# A nanobody against bacterial L-rhamnose mutarotase

The site on bacterial L-rhamnose mutarotase posed a problem of mixed chemistry. Its largely helical surface set lysine, arginine and glutamate beside aromatic and aliphatic side chains, so a binder had to cover nonpolar patches without stranding the charges around them. All structures and binding changes described here came from computation, not experiment.

Target: MERVASIMYLYPGNKEEYKKRHDELWPEMKEALKAHGAANYSIFLDEKTDTLFAYVEVEDKAIYDKIAETEICQKWWKYMAPIMKSNPNNSPVAVDLKEVFYLA

Starting nanobody: EVQLVESGGGLVQPGGSLRLSCTTSTSLSGIVYMGWYRQAPGKQRELVASIIDSGITRYADSMKGRFTISRDNARNTVFLEMNNLTTEDTAVYYCNALYKSAGGVVDDYWGQGTQVTVSS

A model of the two together, with the target as the first chain:
């Protein structure tokens, strides 16, 4: 299992909508995450800056990254893009974080 | 299945305005996303504007301030108001919808397109 962390950027005023959409995560999107080896997926919000911190454990990062090519992930991105900073292809603008400490 | 019918395209002079409509065959209550895309000759299809079930909108950077997307749930219709049109806006405009069924499957539907031509 690889530990992957990143930051993303929520547009101001959308924290409750962001939470609602994830509480109601589409079943097909959930299955796609599982099929690409994702587990223990958490997203944290710094409400002061509207910065999102994503953490996920993946079996293989290269396989996980292929989720971007699935139709369901692209549909999910279309759905989420209006409330968060997004690239022209609807993917979220994200910055990968480097792990600097781990304690089992 | 969901059918999408676009209307409102046509020929307009530069600086002019058009209003596009996309009417769905079903209630908008099952539709989680509606979008307008366009494709000019020799180019790839690109997002123009979108609106989600909560009413939040998104616009491509090049459309800012000129285009407005809105929805009318009573008429099962999504509109695109286009103002200050230029020849660069000449394209076929497509309506797109994501429909979430009771079983949780999300399907992607496209209309046939409506031509917008901006020419003096």

Numbering runs sequentially along each chain. Substitutions were all in the nanobody, and each mutant was compared with the baseline, the best design up to that point.

## R58Q and L98K

Arg58 in CDR2 lay against the target's Ala81 and Pro82 and hydrogen-bonded to Asn90 and the Asn87 backbone. Leu98 in CDR3 rested on target Lys75 and Lys78. With both replaced, predicted binding fell sharply, and no reliable pose emerged. Glutamine may have lacked reach, or the new lysine may have been repelled by the target's lysines.

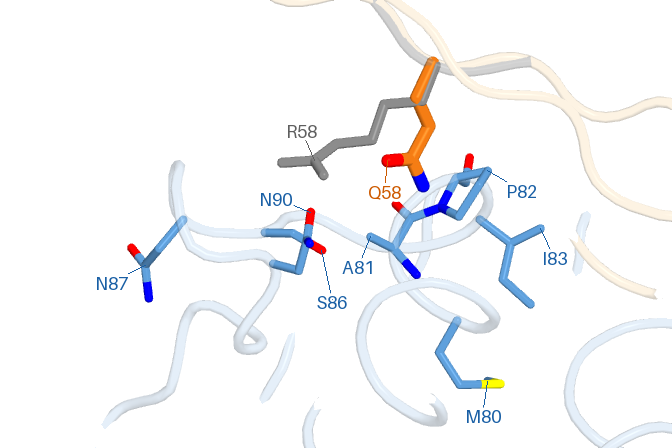
R58Q overlaid on the baseline pose near target Pro82, Asn87 and Asn90, with the old side chain gray, the new one orange and target residues blue. Only one of the repeated predictions is pictured each time, with dashes for its possible hydrogen bonds; the description keeps to bonds found in a majority of the models.

## I56P and D108S

Ile56 in CDR2 covered target Pro82 and Ile83, while Asp108 in CDR3 formed a salt bridge with Lys78. Engagement was predicted to be severely impaired, with no trustworthy placement. Proline could have distorted the loop, and serine could not supply the charge.

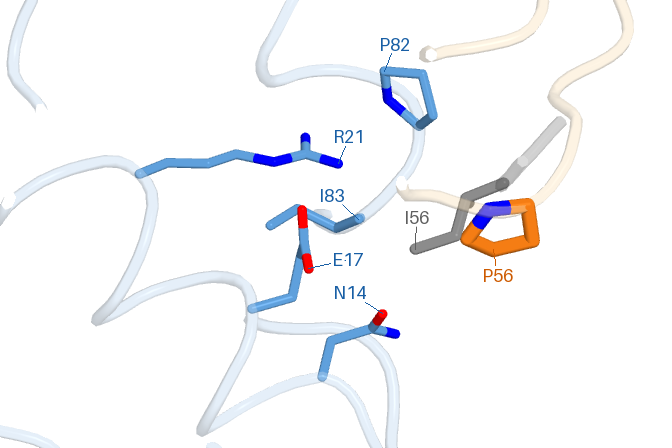
I56P overlaid on the baseline pose near target Pro82 and Ile83.

## Y33S, S54L, R58Y and D108E

Tyr33 in CDR1 and Asp108 both met target Lys78, Ser54 in CDR2 hydrogen-bonded to Arg21, and Arg58 reached Asn90. These substitutions greatly lowered predicted affinity. Without a dependable structure, none could be singled out.

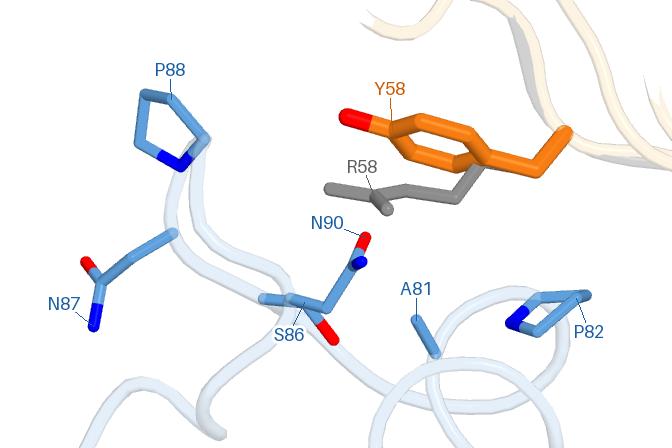
R58Y overlaid on the baseline pose near target Pro82, Asn87 and Asn90.

## V105L and V106I

In CDR3, Val105 only grazed target Glu28, while Val106 sat on Trp26 and Lys75 and made a backbone hydrogen bond to the latter. This mutant outbound the baseline in the prediction and replaced it.

Leu105 now lay against Glu28. Ile106 kept valine's contacts, reached Ile72 and added a backbone hydrogen bond to Glu28, while Asp108 settled against Lys75. The larger side chains probably seated the loop more snugly, though their shares could not be separated.

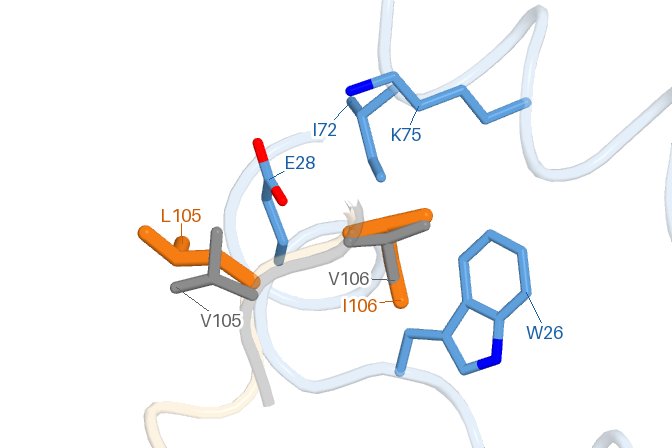
V105L and V106I beside target Trp26, Glu28, Ile72 and Lys75.

## I52L, S54Y, R58I and L105E

Ile52 in CDR2 touched target Arg21, Tyr79 and Pro82. Ser54 bonded to Arg21, Arg58 to Asn87 and Asn90, and Leu105 leaned on Glu28. The mutant was expected to bind far less avidly and had no convincing pose. Lost hydrogen bonds or a glutamate facing Glu28 were plausible causes.

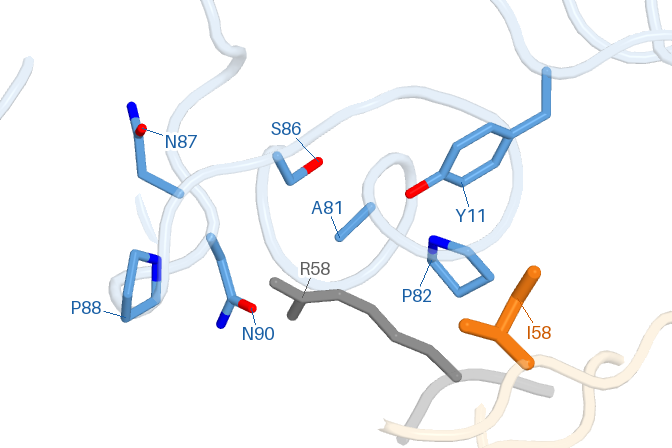
R58I near target Ala81, Pro82, Asn87 and Asn90.

## S54G

Ser54 offered its hydroxyl to target Arg21. With glycine there, predicted binding was reduced. The position no longer held any steady contact, and the missing side chain or a looser backbone may have been responsible.

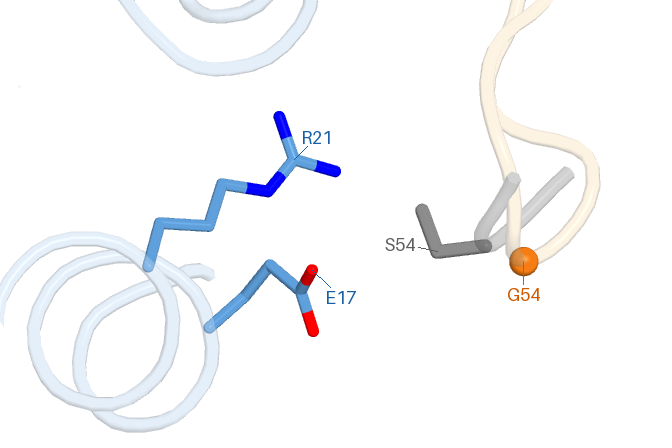
S54G beside target Glu17 and Arg21.

## D108Y

Asp108 lay against target Lys75 and paired with Lys78. Engagement was predicted to suffer badly, and the nanobody could not be placed with confidence. This lone substitution suggested that a bulky, neutral ring suited the two lysines much less than a small carboxylate did.

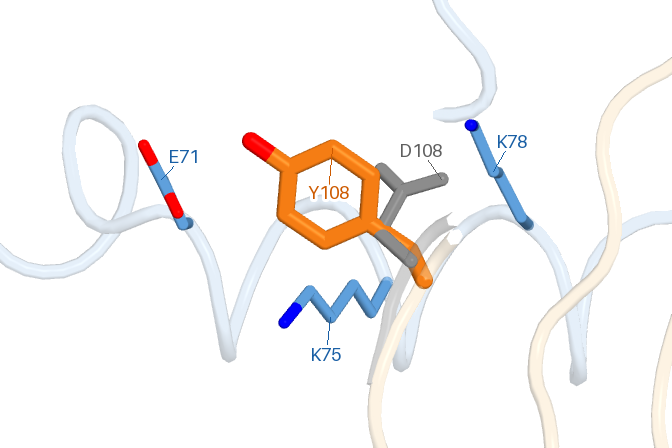
D108Y overlaid on the baseline pose near target Lys75 and Lys78.

## S50G and K100R

Ser50 in CDR2 just brushed target Pro82, and Lys100 in CDR3 skimmed Glu24 and Trp26. The pair left predicted affinity about unchanged and was not kept. Gly50 made no lasting contact, Arg100 stayed as peripheral as lysine, and Asp108 slipped off Lys75. Neither original side chain seemed to be contributing much.

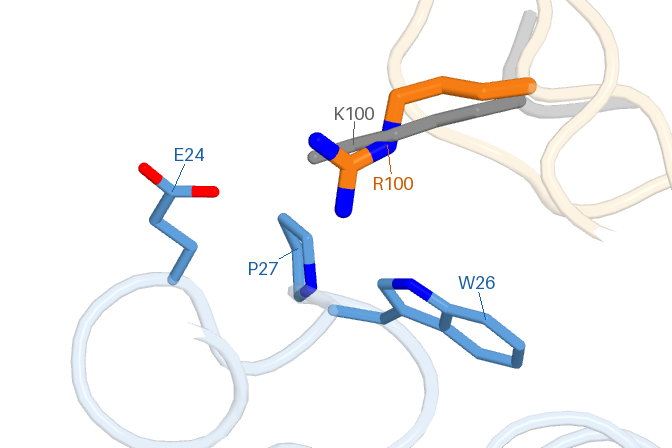
K100R beside target Glu24, Trp26 and Pro27.

## V32D, D53Y, R58Y and L98G

Val32 in CDR1 touched target Trp26 and Tyr79. Asp53 in CDR2, though close to the like charge of Glu17, paired with Arg21 and hydrogen-bonded to Tyr79. Arg58 still reached Asn90, and Leu98 covered Lys75 and Lys78. The mutant fell far short of the baseline in the calculation and gave no credible pose. Burying a charge against aromatic rings was one of several possible penalties.

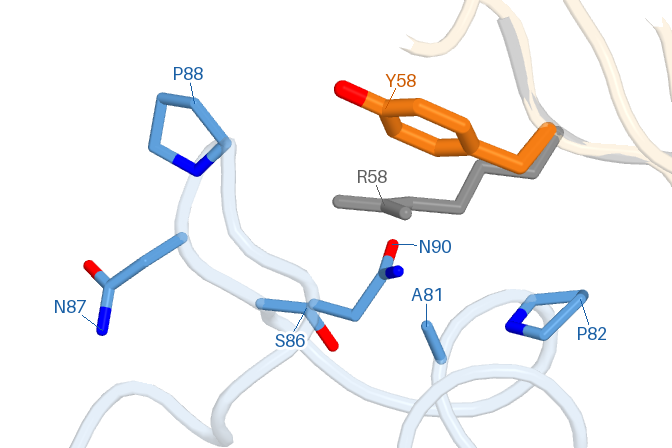
R58Y overlaid on the baseline pose near target Ala81, Pro82 and Asn90.

## S54T

The baseline's Ser54 still hydrogen-bonded to target Arg21. The threonine mutant was expected to bind about equally well, and serine stayed. Thr54 only grazed Glu17 and Arg21, and the nanobody's Ile52 lost touch with Arg21. That hydrogen bond therefore looked dispensable, so glycine's cost may have come from flexibility or from having no side chain at all.

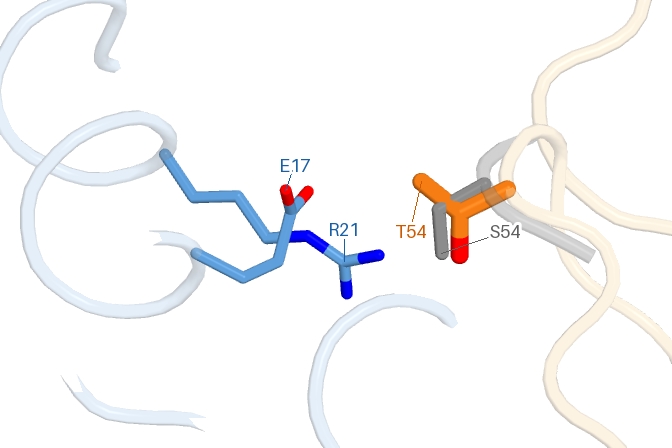
S54T beside target Glu17 and Arg21.

## Y33E and D108Y

Tyr33 and Asp108 both contacted target Lys78, and Asp108 also touched Lys75. With both substituted, computed binding dropped steeply and no pose was reliable. D108Y had done as much alone, so the result showed only that Glu33 did not rescue it.

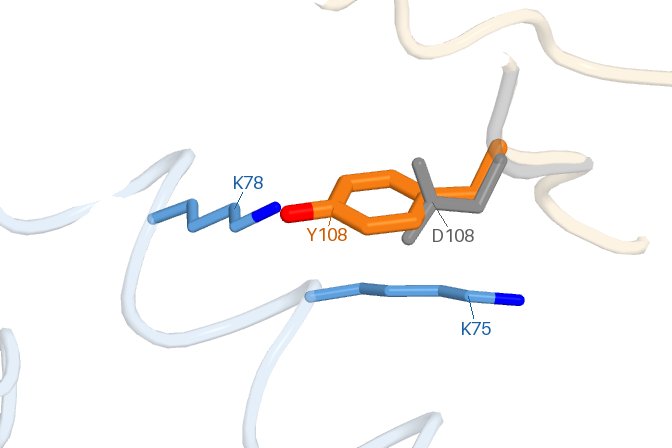
D108Y overlaid on the baseline pose beside target Lys75 and Lys78.

## Y33S, T57S, N96S and I106S

Tyr33 lay against target Lys78, to which Asn96 in CDR3 hydrogen-bonded. Thr57 in CDR2 brushed Pro82, and Ile106 covered Trp26, Ile72 and Lys75. Engagement was predicted to be greatly weakened, leaving the pose uncertain. The serines probably removed too much nonpolar surface.

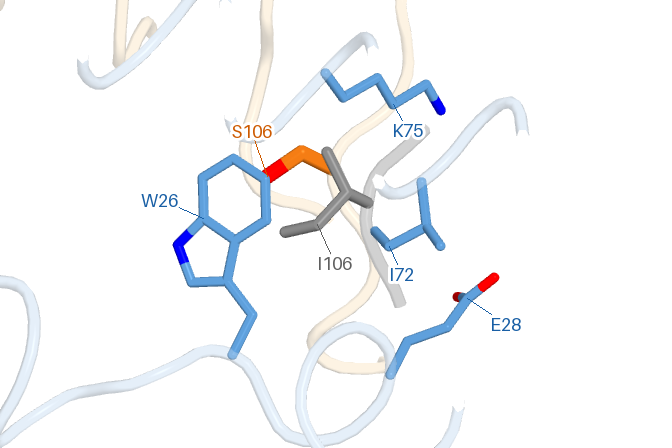
I106S near target Trp26, Glu28, Ile72 and Lys75.

## I52T

Ile52 presented only hydrocarbon to target Arg21, Tyr79 and Pro82. Threonine raised predicted affinity, and this mutant became the baseline.

Thr52 gave up Pro82 but stayed against Arg21 and Tyr79 and added a hydrogen bond to Arg21. The nanobody's Ser54 and Ile56 picked up Glu17, and Gly104 formed a backbone-to-backbone hydrogen bond with Glu28. Meanwhile Arg58 released Asn87 and Asp108 eased off Lys75. A small polar group apparently suited the arginine better, although the wider rearrangement may also have helped.

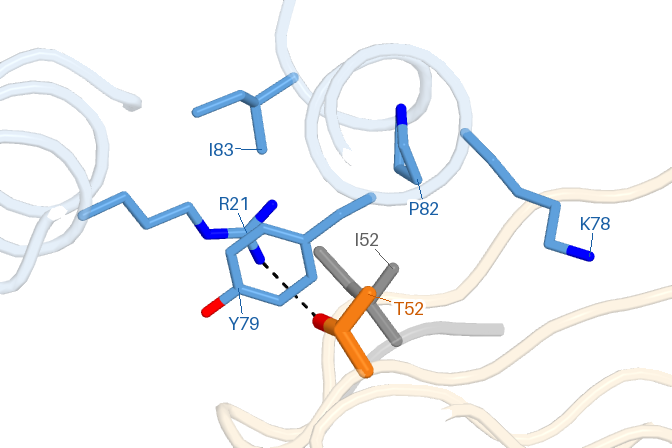
I52T beside target Arg21, Tyr79 and Pro82.

## T52D, K100L, G103S and I106V

Thr52 hydrogen-bonded to target Arg21, Lys100 skimmed Glu24 and Trp26, Gly103 in CDR3 had no stable contact, and Ile106 covered Trp26, Ile72 and Lys75. The mutant outbound the baseline in the model, and all four substitutions were carried forward.

Asp52 formed a salt bridge with Arg21 while staying on Tyr79, and Leu100 settled onto Trp26. Ser103 remained uninvolved, and Val106 kept all of isoleucine's contacts. The nanobody's Ser54 let go of Arg21, and Asp53 no longer crowded Glu17. Better charge pairing and coverage of the tryptophan were likely explanations, but neither was tested alone.

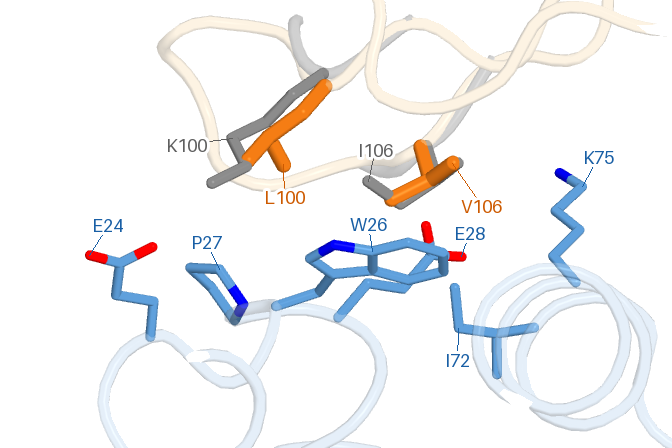
K100L and I106V near target Trp26, Glu28, Ile72 and Lys75.

## D52L and S54L

Asp52 paired with target Arg21 and touched Tyr79, while Ser54 hydrogen-bonded to Glu17. The double leucine mutant was expected to bind far less avidly.

Leu52 lay on Tyr79 and Pro82, Leu54 hardly reached Glu17, and the nanobody's Asp53 lost its hold on Tyr79. Ile56 and Arg58 gained packing against Pro82 and Ala81, respectively, but nonpolar contact seemed a poor exchange for the polar network.

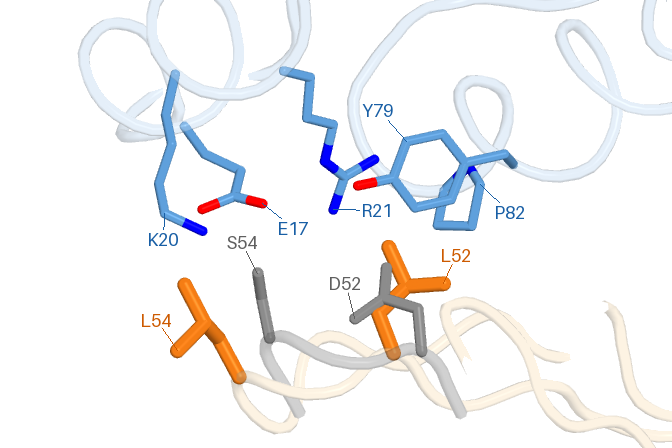
D52L and S54L beside target Glu17, Arg21, Tyr79 and Pro82.

## V106L and D108N

Val106 sat on target Trp26, Ile72 and Lys75, with backbone hydrogen bonds to Glu28 and Lys75. Asp108 by now only grazed Lys75. With these substitutions, predicted binding was much reduced and no pose held up. Leucine lacks the β-branch of valine and isoleucine, which may have supported the backbone geometry. The aspartate's charge may also have mattered at a distance.

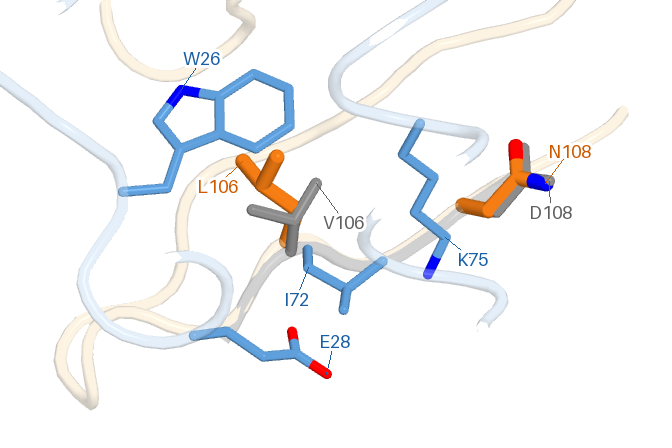
V106L and D108N overlaid on the baseline pose near target Trp26, Glu28, Ile72 and Lys75.

## L98I and D108G

Leu98 rested on target Lys75 and Lys78, and Asp108 lay at the edge of Lys75. Engagement was predicted to be heavily impaired, without a dependable pose. The contacts did not explain so large a loss, though altered loop shape or the missing charge could have contributed.

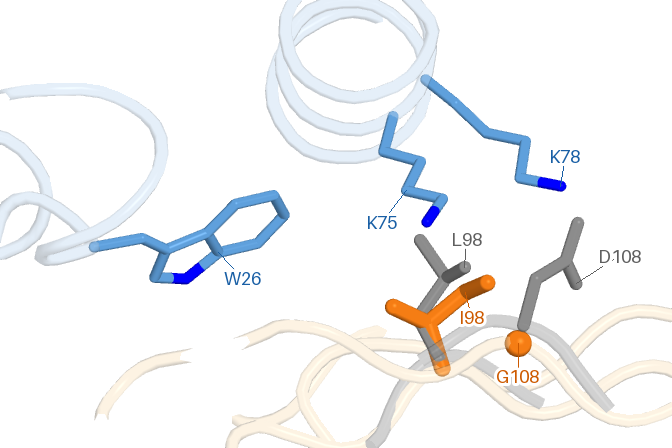
L98I and D108G overlaid on the baseline pose near target Lys75 and Lys78.

## D52Y and R58T

Asp52 bridged to target Arg21 and touched Tyr79, while Arg58 lay on Pro82 and hydrogen-bonded to Asn90. The pair lowered predicted affinity and was not kept.

Tyr52 covered Tyr79 and Pro82 and bonded to the Lys78 backbone, but Thr58 scarcely reached Pro82. The nanobody's Ser54 regained Arg21, and Ile56 left Ile83. The new contacts presumably did not repay the loss of the salt bridge and the Asn90 bond.

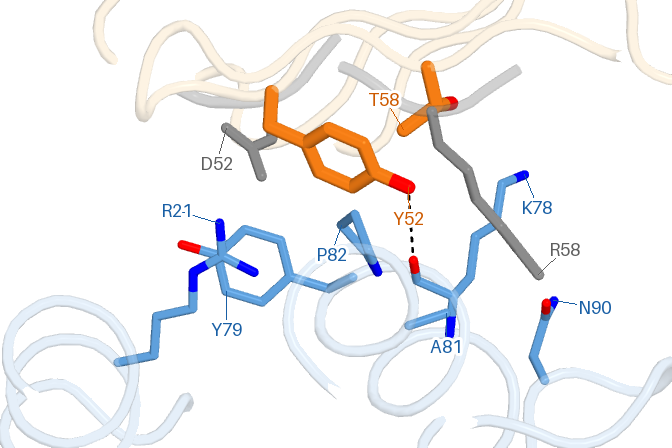
D52Y and R58T near target Arg21, Lys78, Tyr79, Pro82 and Asn90.

## The final design

The best design differed from the start by I52D, K100L, G103S and V105L, with position 106 back at valine. It had a confidently modelled interface and was predicted to bind far better than the starting nanobody.

Final nanobody: EVQLVESGGGLVQPGGSLRLSCTTSTSLSGIVYMGWYRQAPGKQRELVASIDDSGITRYADSMKGRFTISRDNARNTVFLEMNNLTTEDTAVYYCNALYLSASGLVDDYWGQGTQVTVSS

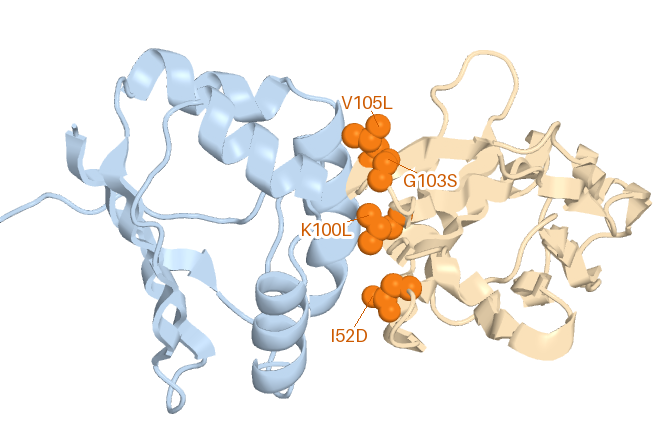
The final complex, with the target pale blue, the nanobody pale orange and side chains that differ from the start as orange spheres.

## What this target wants

In CDR2, the predictions favored a small polar or acidic residue at 52 facing target Arg21, and serine or threonine at 54. The best design also kept Asp53 on Tyr79, Ile56 on Glu17 and Ile83, and Arg58 reaching across Pro82 to Asn90.

Around target Trp26, Glu28 and Ile72, they favored nonpolar side chains: valine at 32, leucines at 100 and 105, and valine or isoleucine at 106, with CDR3 backbone hydrogen bonds to Glu28 and Lys75. The target's Lys75 and Lys78 were met by the nanobody's Tyr33, Asn96 and Leu98, with Asp108 nearby.

The clearest things to avoid were glycine at 54 and tyrosine at 108, each predicted to weaken binding on its own. Every mutant that replaced Arg58, Leu98, Tyr33 or Asp108, or put leucine or tyrosine at 52, also fared worse, but those warnings rested mostly on combined substitutions.